The binder covers a mostly helical stretch of chorismate mutase. One end of this surface is rich in acidic side chains, the middle offers small and hydrophobic residues, and the other end turns through a short loop into the next helix.

Target sequence: MTSAPTPPKAKHCETMADVRREIDRLDRELVRLMAERLRYIEEAARVKQDRGTVRDEARIEDVVAKVLAEAGKVNLAPEVAEPVWRLLIERSIAHEYVKFDANKSAAE

Starting minibinder, 80 residues: SNEEDRRYRRYVIELARILRRKLDIIEREHGAAAAAQVDLFRQAIERIVDSSASNKDKFANLVALLDQISDFYDEMQAQQ

The two are predicted to dock like this:
Amino acid sequence: MTSAPTPPKAKHCETMADVRREIDRLDRELVRLMAERLRYIEEAARVKQDRGTVRDEARIEDVVAKVLAEAGKVNLAPEVAEPVWRLLIERSIAHEYVKFDANKSAAE
Amino acid sequence: SNEEDRRYRRYVIELARILRRKLDIIEREHGAAAAAQVDLFRQAIERIVDSSASNKDKFANLVALLDQISDFYDEMQAQQ
């Protein structure tokens, strides 16, 4: 069993330049993680047999619930987490349709 | 603290809402096969929300319930 993660804290910043530098660093990390997440969305497109299964409404709510559970553990405000992940999910589903269709065309 | 507990109150509200929505979807998709278990999960959500526990404890209890609901959904999907 793992312990709950400690909410992260910001470094002390003296200037707005310091703040922007840290945010820019974090955004690079976030983009990398999002790219990896998107690769697994593409794997889902490859594995799925039926276009109708790409969008799963109950799974969407499951993901959002799990994100909020994690957000609570690390003190990420729910009014930030939920809309961000809902948009990410919608864009991921759109991407998955494109990859699904491309995969079927290549196999045909 | 009171500030910490107020912070958890928002998580409790939002997580309960999302779990209720998820259960509504499961029942719509699976009908009678899911209805009894979905009703039990609904009752569990309301028991947690209405309890005298701290919001931190309510949140932890809802997270545990989420795991159970997720397992149930996976089982229902495997039966299709």

All structures and effects on binding described here come from computer prediction, not from measurement.

The binder lays its first and third helices against the target. Along the first, R7 and Y11 meet the loop around target N75, L15 and I18 cover the middle near target A65, and R21 and K22 face the acidic end. The third contributes F59, V63, L66, S70 and Y73. Each variant is built on the best design so far, called the incumbent, and compared with it.

The first variant combines I18T with D24S and ranks lower. In the starting design, binder I18 rests against target E61, V64, A65 and L68, while binder D24 has no stable partner across the interface. The variant cannot be placed on the target with confidence, so its contacts are unknown. A polar threonine may suit that largely hydrophobic patch poorly, but the two changes cannot be separated.

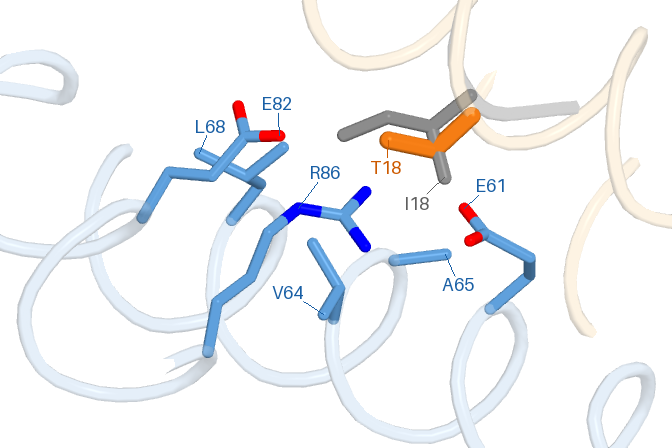
I18T near target E61, V64, A65 and L68, with the old side chain in gray, the new one in orange and target residues in blue. Here and below, any dashes link polar atoms that lie close in one sampled model; some don't hold up in repeat predictions, and the text doesn't count them.

Y8S together with R21E is predicted to bind worse. Binder Y8 only grazes target G72, whereas binder R21 lies against target E61 and forms a salt bridge with it. Again, no reliable bound arrangement emerges. Reversing the charge opposite E61 is a plausible cause, although the serine may contribute.

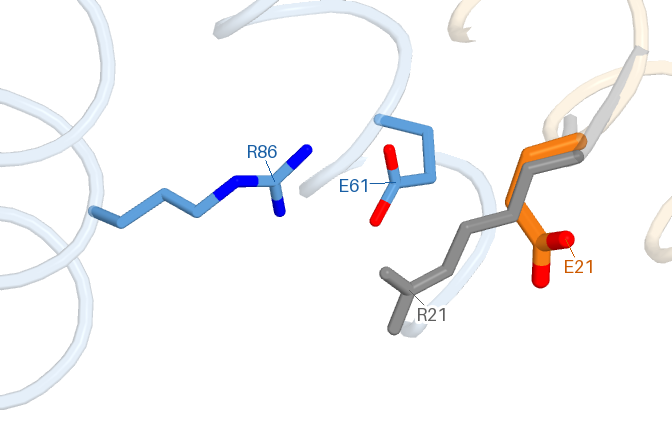
R21E with target E61 and R86.

Y73H, on the third helix, is predicted to be neutral. The tyrosine hydrogen bonds to target D56 and leans on A58. Histidine keeps the A58 contact without the bond, suggesting that this bond matters little in the starting design. The incumbent keeps its tyrosine.

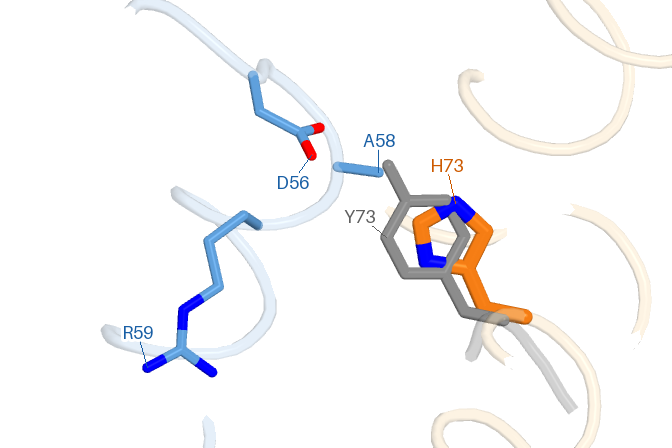
Y73H with target D56, A58 and R59.

Pairing R7K with L15V is predicted to diminish binding. Binder R7 lies along target N75 and hydrogen bonds to it, and binder L15 sits on target A65. The variant's position on the target is too uncertain to read new contacts. Lysine has fewer hydrogen bond donors than arginine, and valine is shorter than leucine and less favorable in a helix, so either change could be responsible.

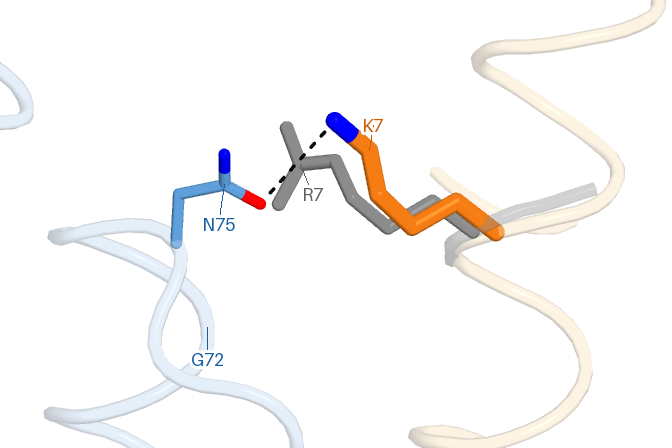
R7K with target G72 and N75.

E14N leaves the ranking about where it was. Binder E14 sits close to target E82, which shares its negative charge. Asparagine removes that pairing but only brushes target L68, P78 and E82. Relieving the apparent repulsion brings no evident gain, and the change is dropped.

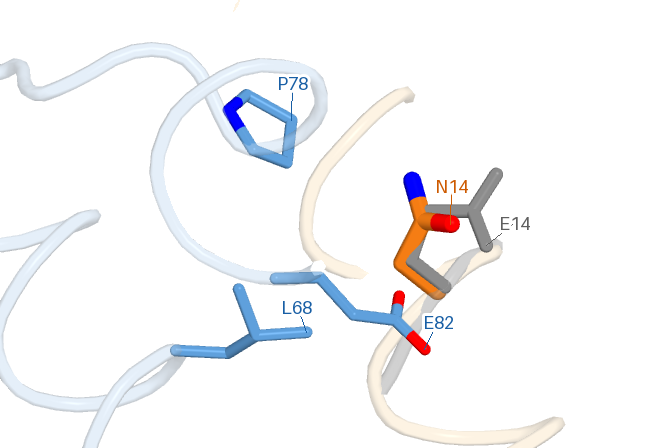
E14N with target L68, P78 and E82.

K22Y is predicted to boost binding greatly. The lysine lies against target E61 and D62 and forms a salt bridge with D62. Tyrosine keeps both neighbors, replaces the salt bridge with a hydrogen bond to D62 and extends onto A58, while binder I25 gains contact with target E61. An exposed salt bridge is often worth little because water competes for both charges, and the ring probably does better by covering more surface while still offering D62 a partner. This variant becomes the incumbent.

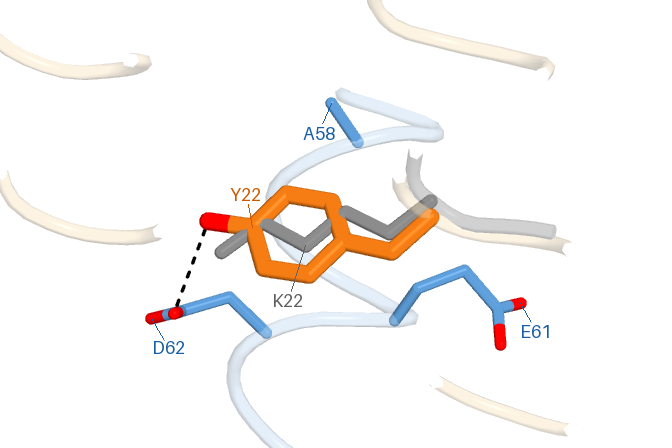
K22Y with target A58, E61 and D62.

Shortening the binder's L66 with L66A is predicted to be harmless. Leucine contacts target A65 and K66, whereas alanine just skims A65. That packing appears dispensable, but removing it offers no advantage, so leucine stays.

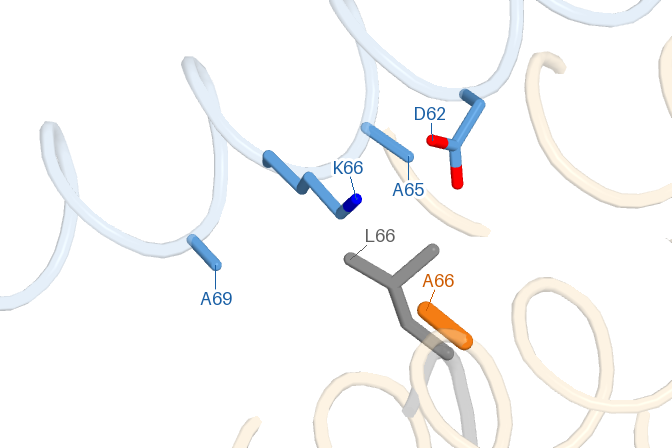
L66A with target D62, A65, K66 and A69.

A variant carrying F59L and S70V ranks far lower. Binder F59 covers target A69 and G72, and the smaller leucine hardly reaches G72. Binder S70 hydrogen bonds to target D62, which valine's side chain cannot do, and valine makes only glancing contact with D62 and K66. Binder Y22 also loses its bond to D62. Both sites are weakened in the model, so the blame cannot be assigned to one.

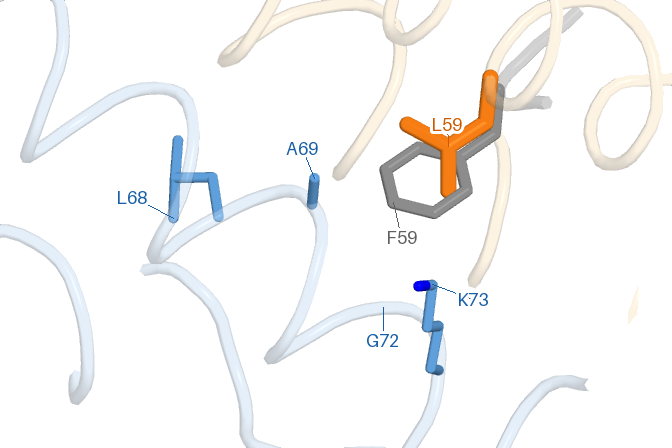
F59L with target L68, A69, G72 and K73.

V63I with S70H is predicted to be deleterious. At binder position 63, isoleucine touches target A69 just as valine does. At position 70, histidine keeps a hydrogen bond to target D62, presses against it and adds a bond to K66. These contacts do not explain the decline, and they show that added interactions need not raise a design's rank.

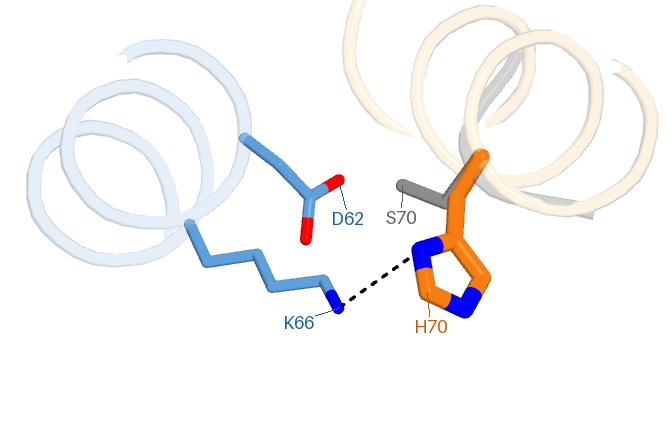
S70H with target D62 and K66.

With E14L, predicted binding is essentially unchanged. In the incumbent, binder E14 touches target P78 and remains near E82. Leucine removes the like-charge pairing and contacts both L68 and P78, but binder R10 loses touch with target P78, and binder I18 with target V64. Gains and losses may cancel, and the glutamate is retained.

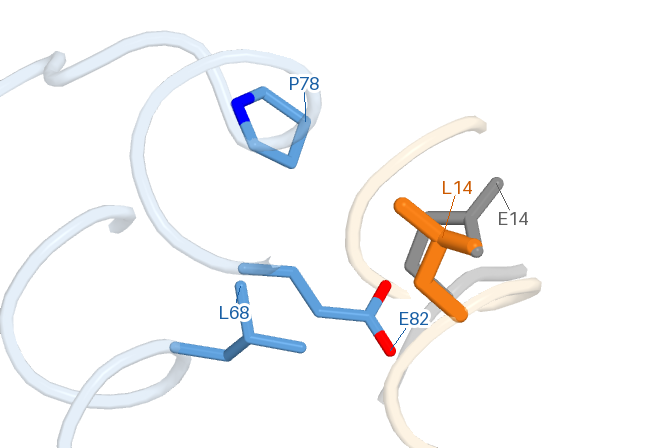
E14L with target L68, P78 and E82.

S70N on its own is predicted to be very harmful. Asparagine hydrogen bonds to target D62 as serine does, yet binder Y22 loses its bond to D62 and binder Y73 loses its bond to target D56. Every variant with a larger residue at position 70 ranks lower, and this one isolates the effect. A reasonable inference is that serine's small hydroxyl side chain reaches D62 without disturbing the surrounding interface.

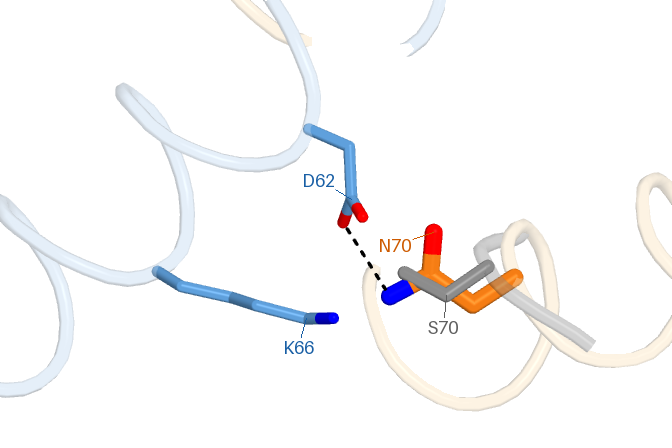
S70N with target D62 and K66.

The combination of Y11Q and Y22H ranks below the incumbent. Binder Y11 contacts target G72 and P78 and, in this incumbent, hydrogen bonds to N75. Glutamine keeps the packing and bonds to the backbone of L76 instead. Histidine at binder position 22 reproduces the tyrosine's contacts, including the bond to target D62. Elsewhere, binder Y73 gains contact with target R59, and binder Q77 bonds to target D56. The contacts give no clear reason for the drop, though one or both of the larger tyrosine rings may fit more fully.

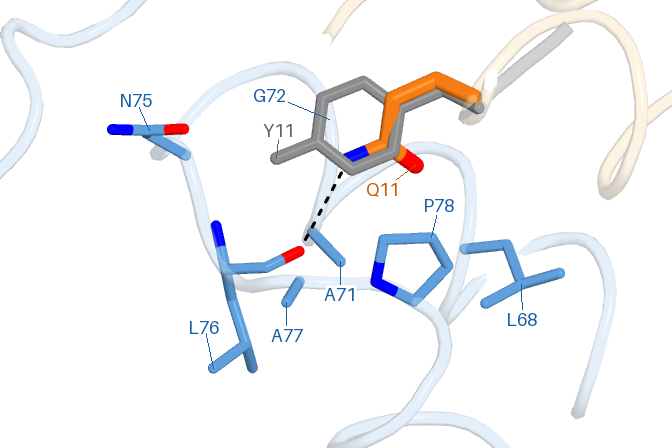
Y11Q with target A71, G72, N75, L76 and P78.

L15M is predicted to be neither helpful nor harmful. Leucine touches target A65, and the longer methionine also reaches L68 and A69. The wider reach may be offset by the cost of ordering a flexible side chain. The incumbent stands.

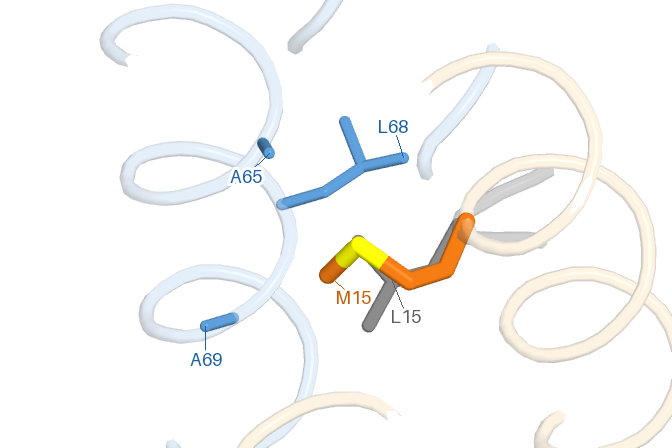
L15M with target A65, L68 and A69.

Y8F and I25A together are predicted to bind better. Phenylalanine at binder position 8 grazes target G72, as tyrosine does. At position 25, alanine keeps isoleucine's contacts with target E57 and A58 but gives up E61, while binder I18 gains contact with target E82. Alanine favors a helix and puts less hydrophobic bulk beside the acidic residues, which may help the binder settle, but neither change is tested alone. Both pass into the new incumbent.

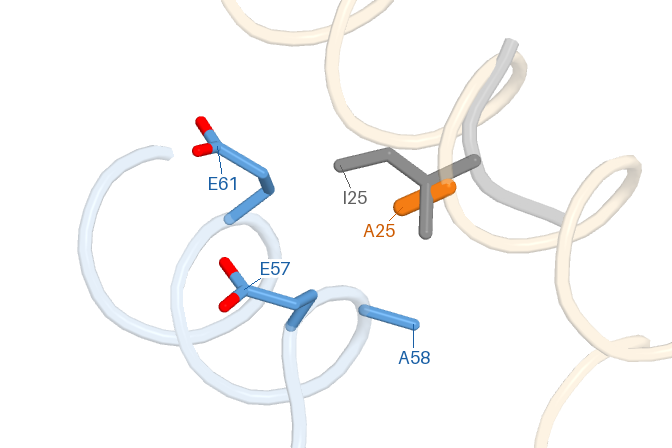
I25A with target E57, A58 and E61.

Y22E is predicted to diminish binding sharply. Glutamate still touches target E61 and D62, but it loses the tyrosine's contact with A58 and its hydrogen bond to D62, and it puts a negative charge beside that aspartate. Farther away, binder Y11 loses a bond to the backbone of target A71. Charge repulsion and the missing ring probably both matter, so tyrosine remains.

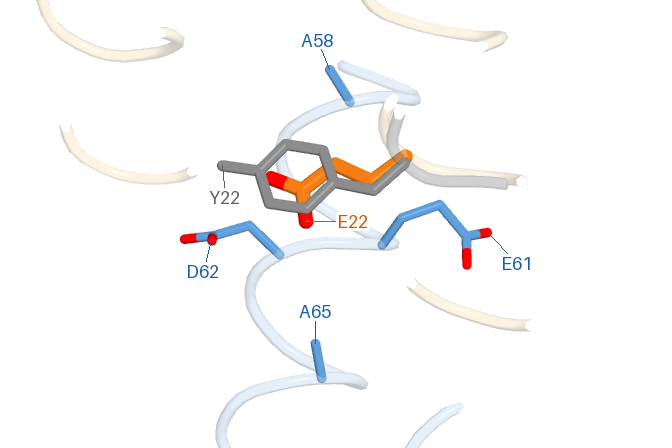
Y22E with target A58, E61, D62 and A65.

The I18V variant ranks level with the incumbent. Valine preserves isoleucine's packing against target V64, A65 and L68, giving up only E82. Covering the hydrophobic patch seems to be enough here. The earlier threonine is similar in size but polar, which fits this reading, although it came with another change and in a different background. Isoleucine is kept.

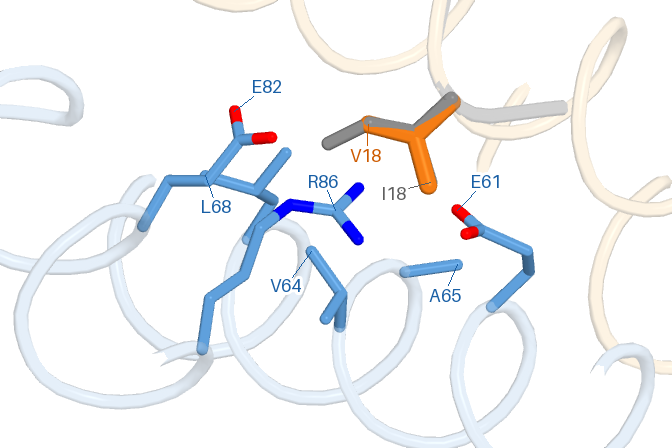
I18V with target V64, A65, L68 and E82.

The best design overall carries K22Y, Y8F and I25A. It ranks far higher than the starting design, and its interface is predicted with confidence.

Final sequence: SNEEDRRFRRYVIELARILRRYLDAIEREHGAAAAAQVDLFRQAIERIVDSSASNKDKFANLVALLDQISDFYDEMQAQQ

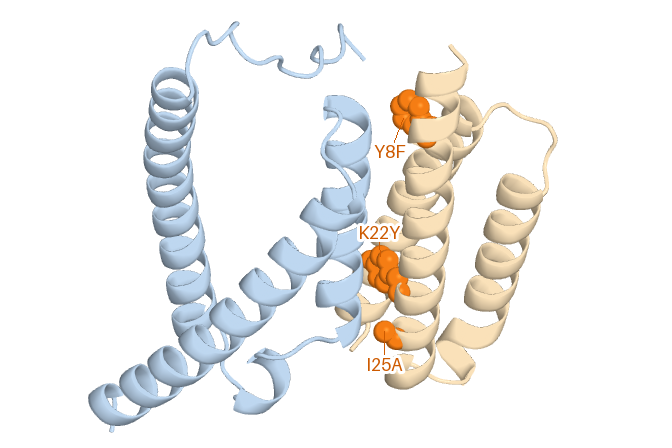
The whole final complex, with the target in pale blue, the binder in pale orange and the side chains that differ from the start as orange spheres.

The predictions make their clearest demands around target D62. They favor tyrosine at binder position 22, covering target A58 and E61 while hydrogen bonding to D62, and a small serine at position 70 bonding to the same aspartate. They argue against a negative charge at 22 and against a larger side chain at 70, even one that can hydrogen bond.

Across the middle of the site, the predictions are consistent with hydrophobic side chains: isoleucine or valine at binder position 18, and leucine or methionine at 15. Binder R7 and Y11 at the target loop, R21 opposite target E61, and F59 over target A69 and G72 are sensible to preserve, though each was altered only alongside another change. Alanine at 25 and phenylalanine at 8 are favored as a pair. Binder positions 14, 66 and 73 tolerate the replacements tried, with no predicted gain from any of them.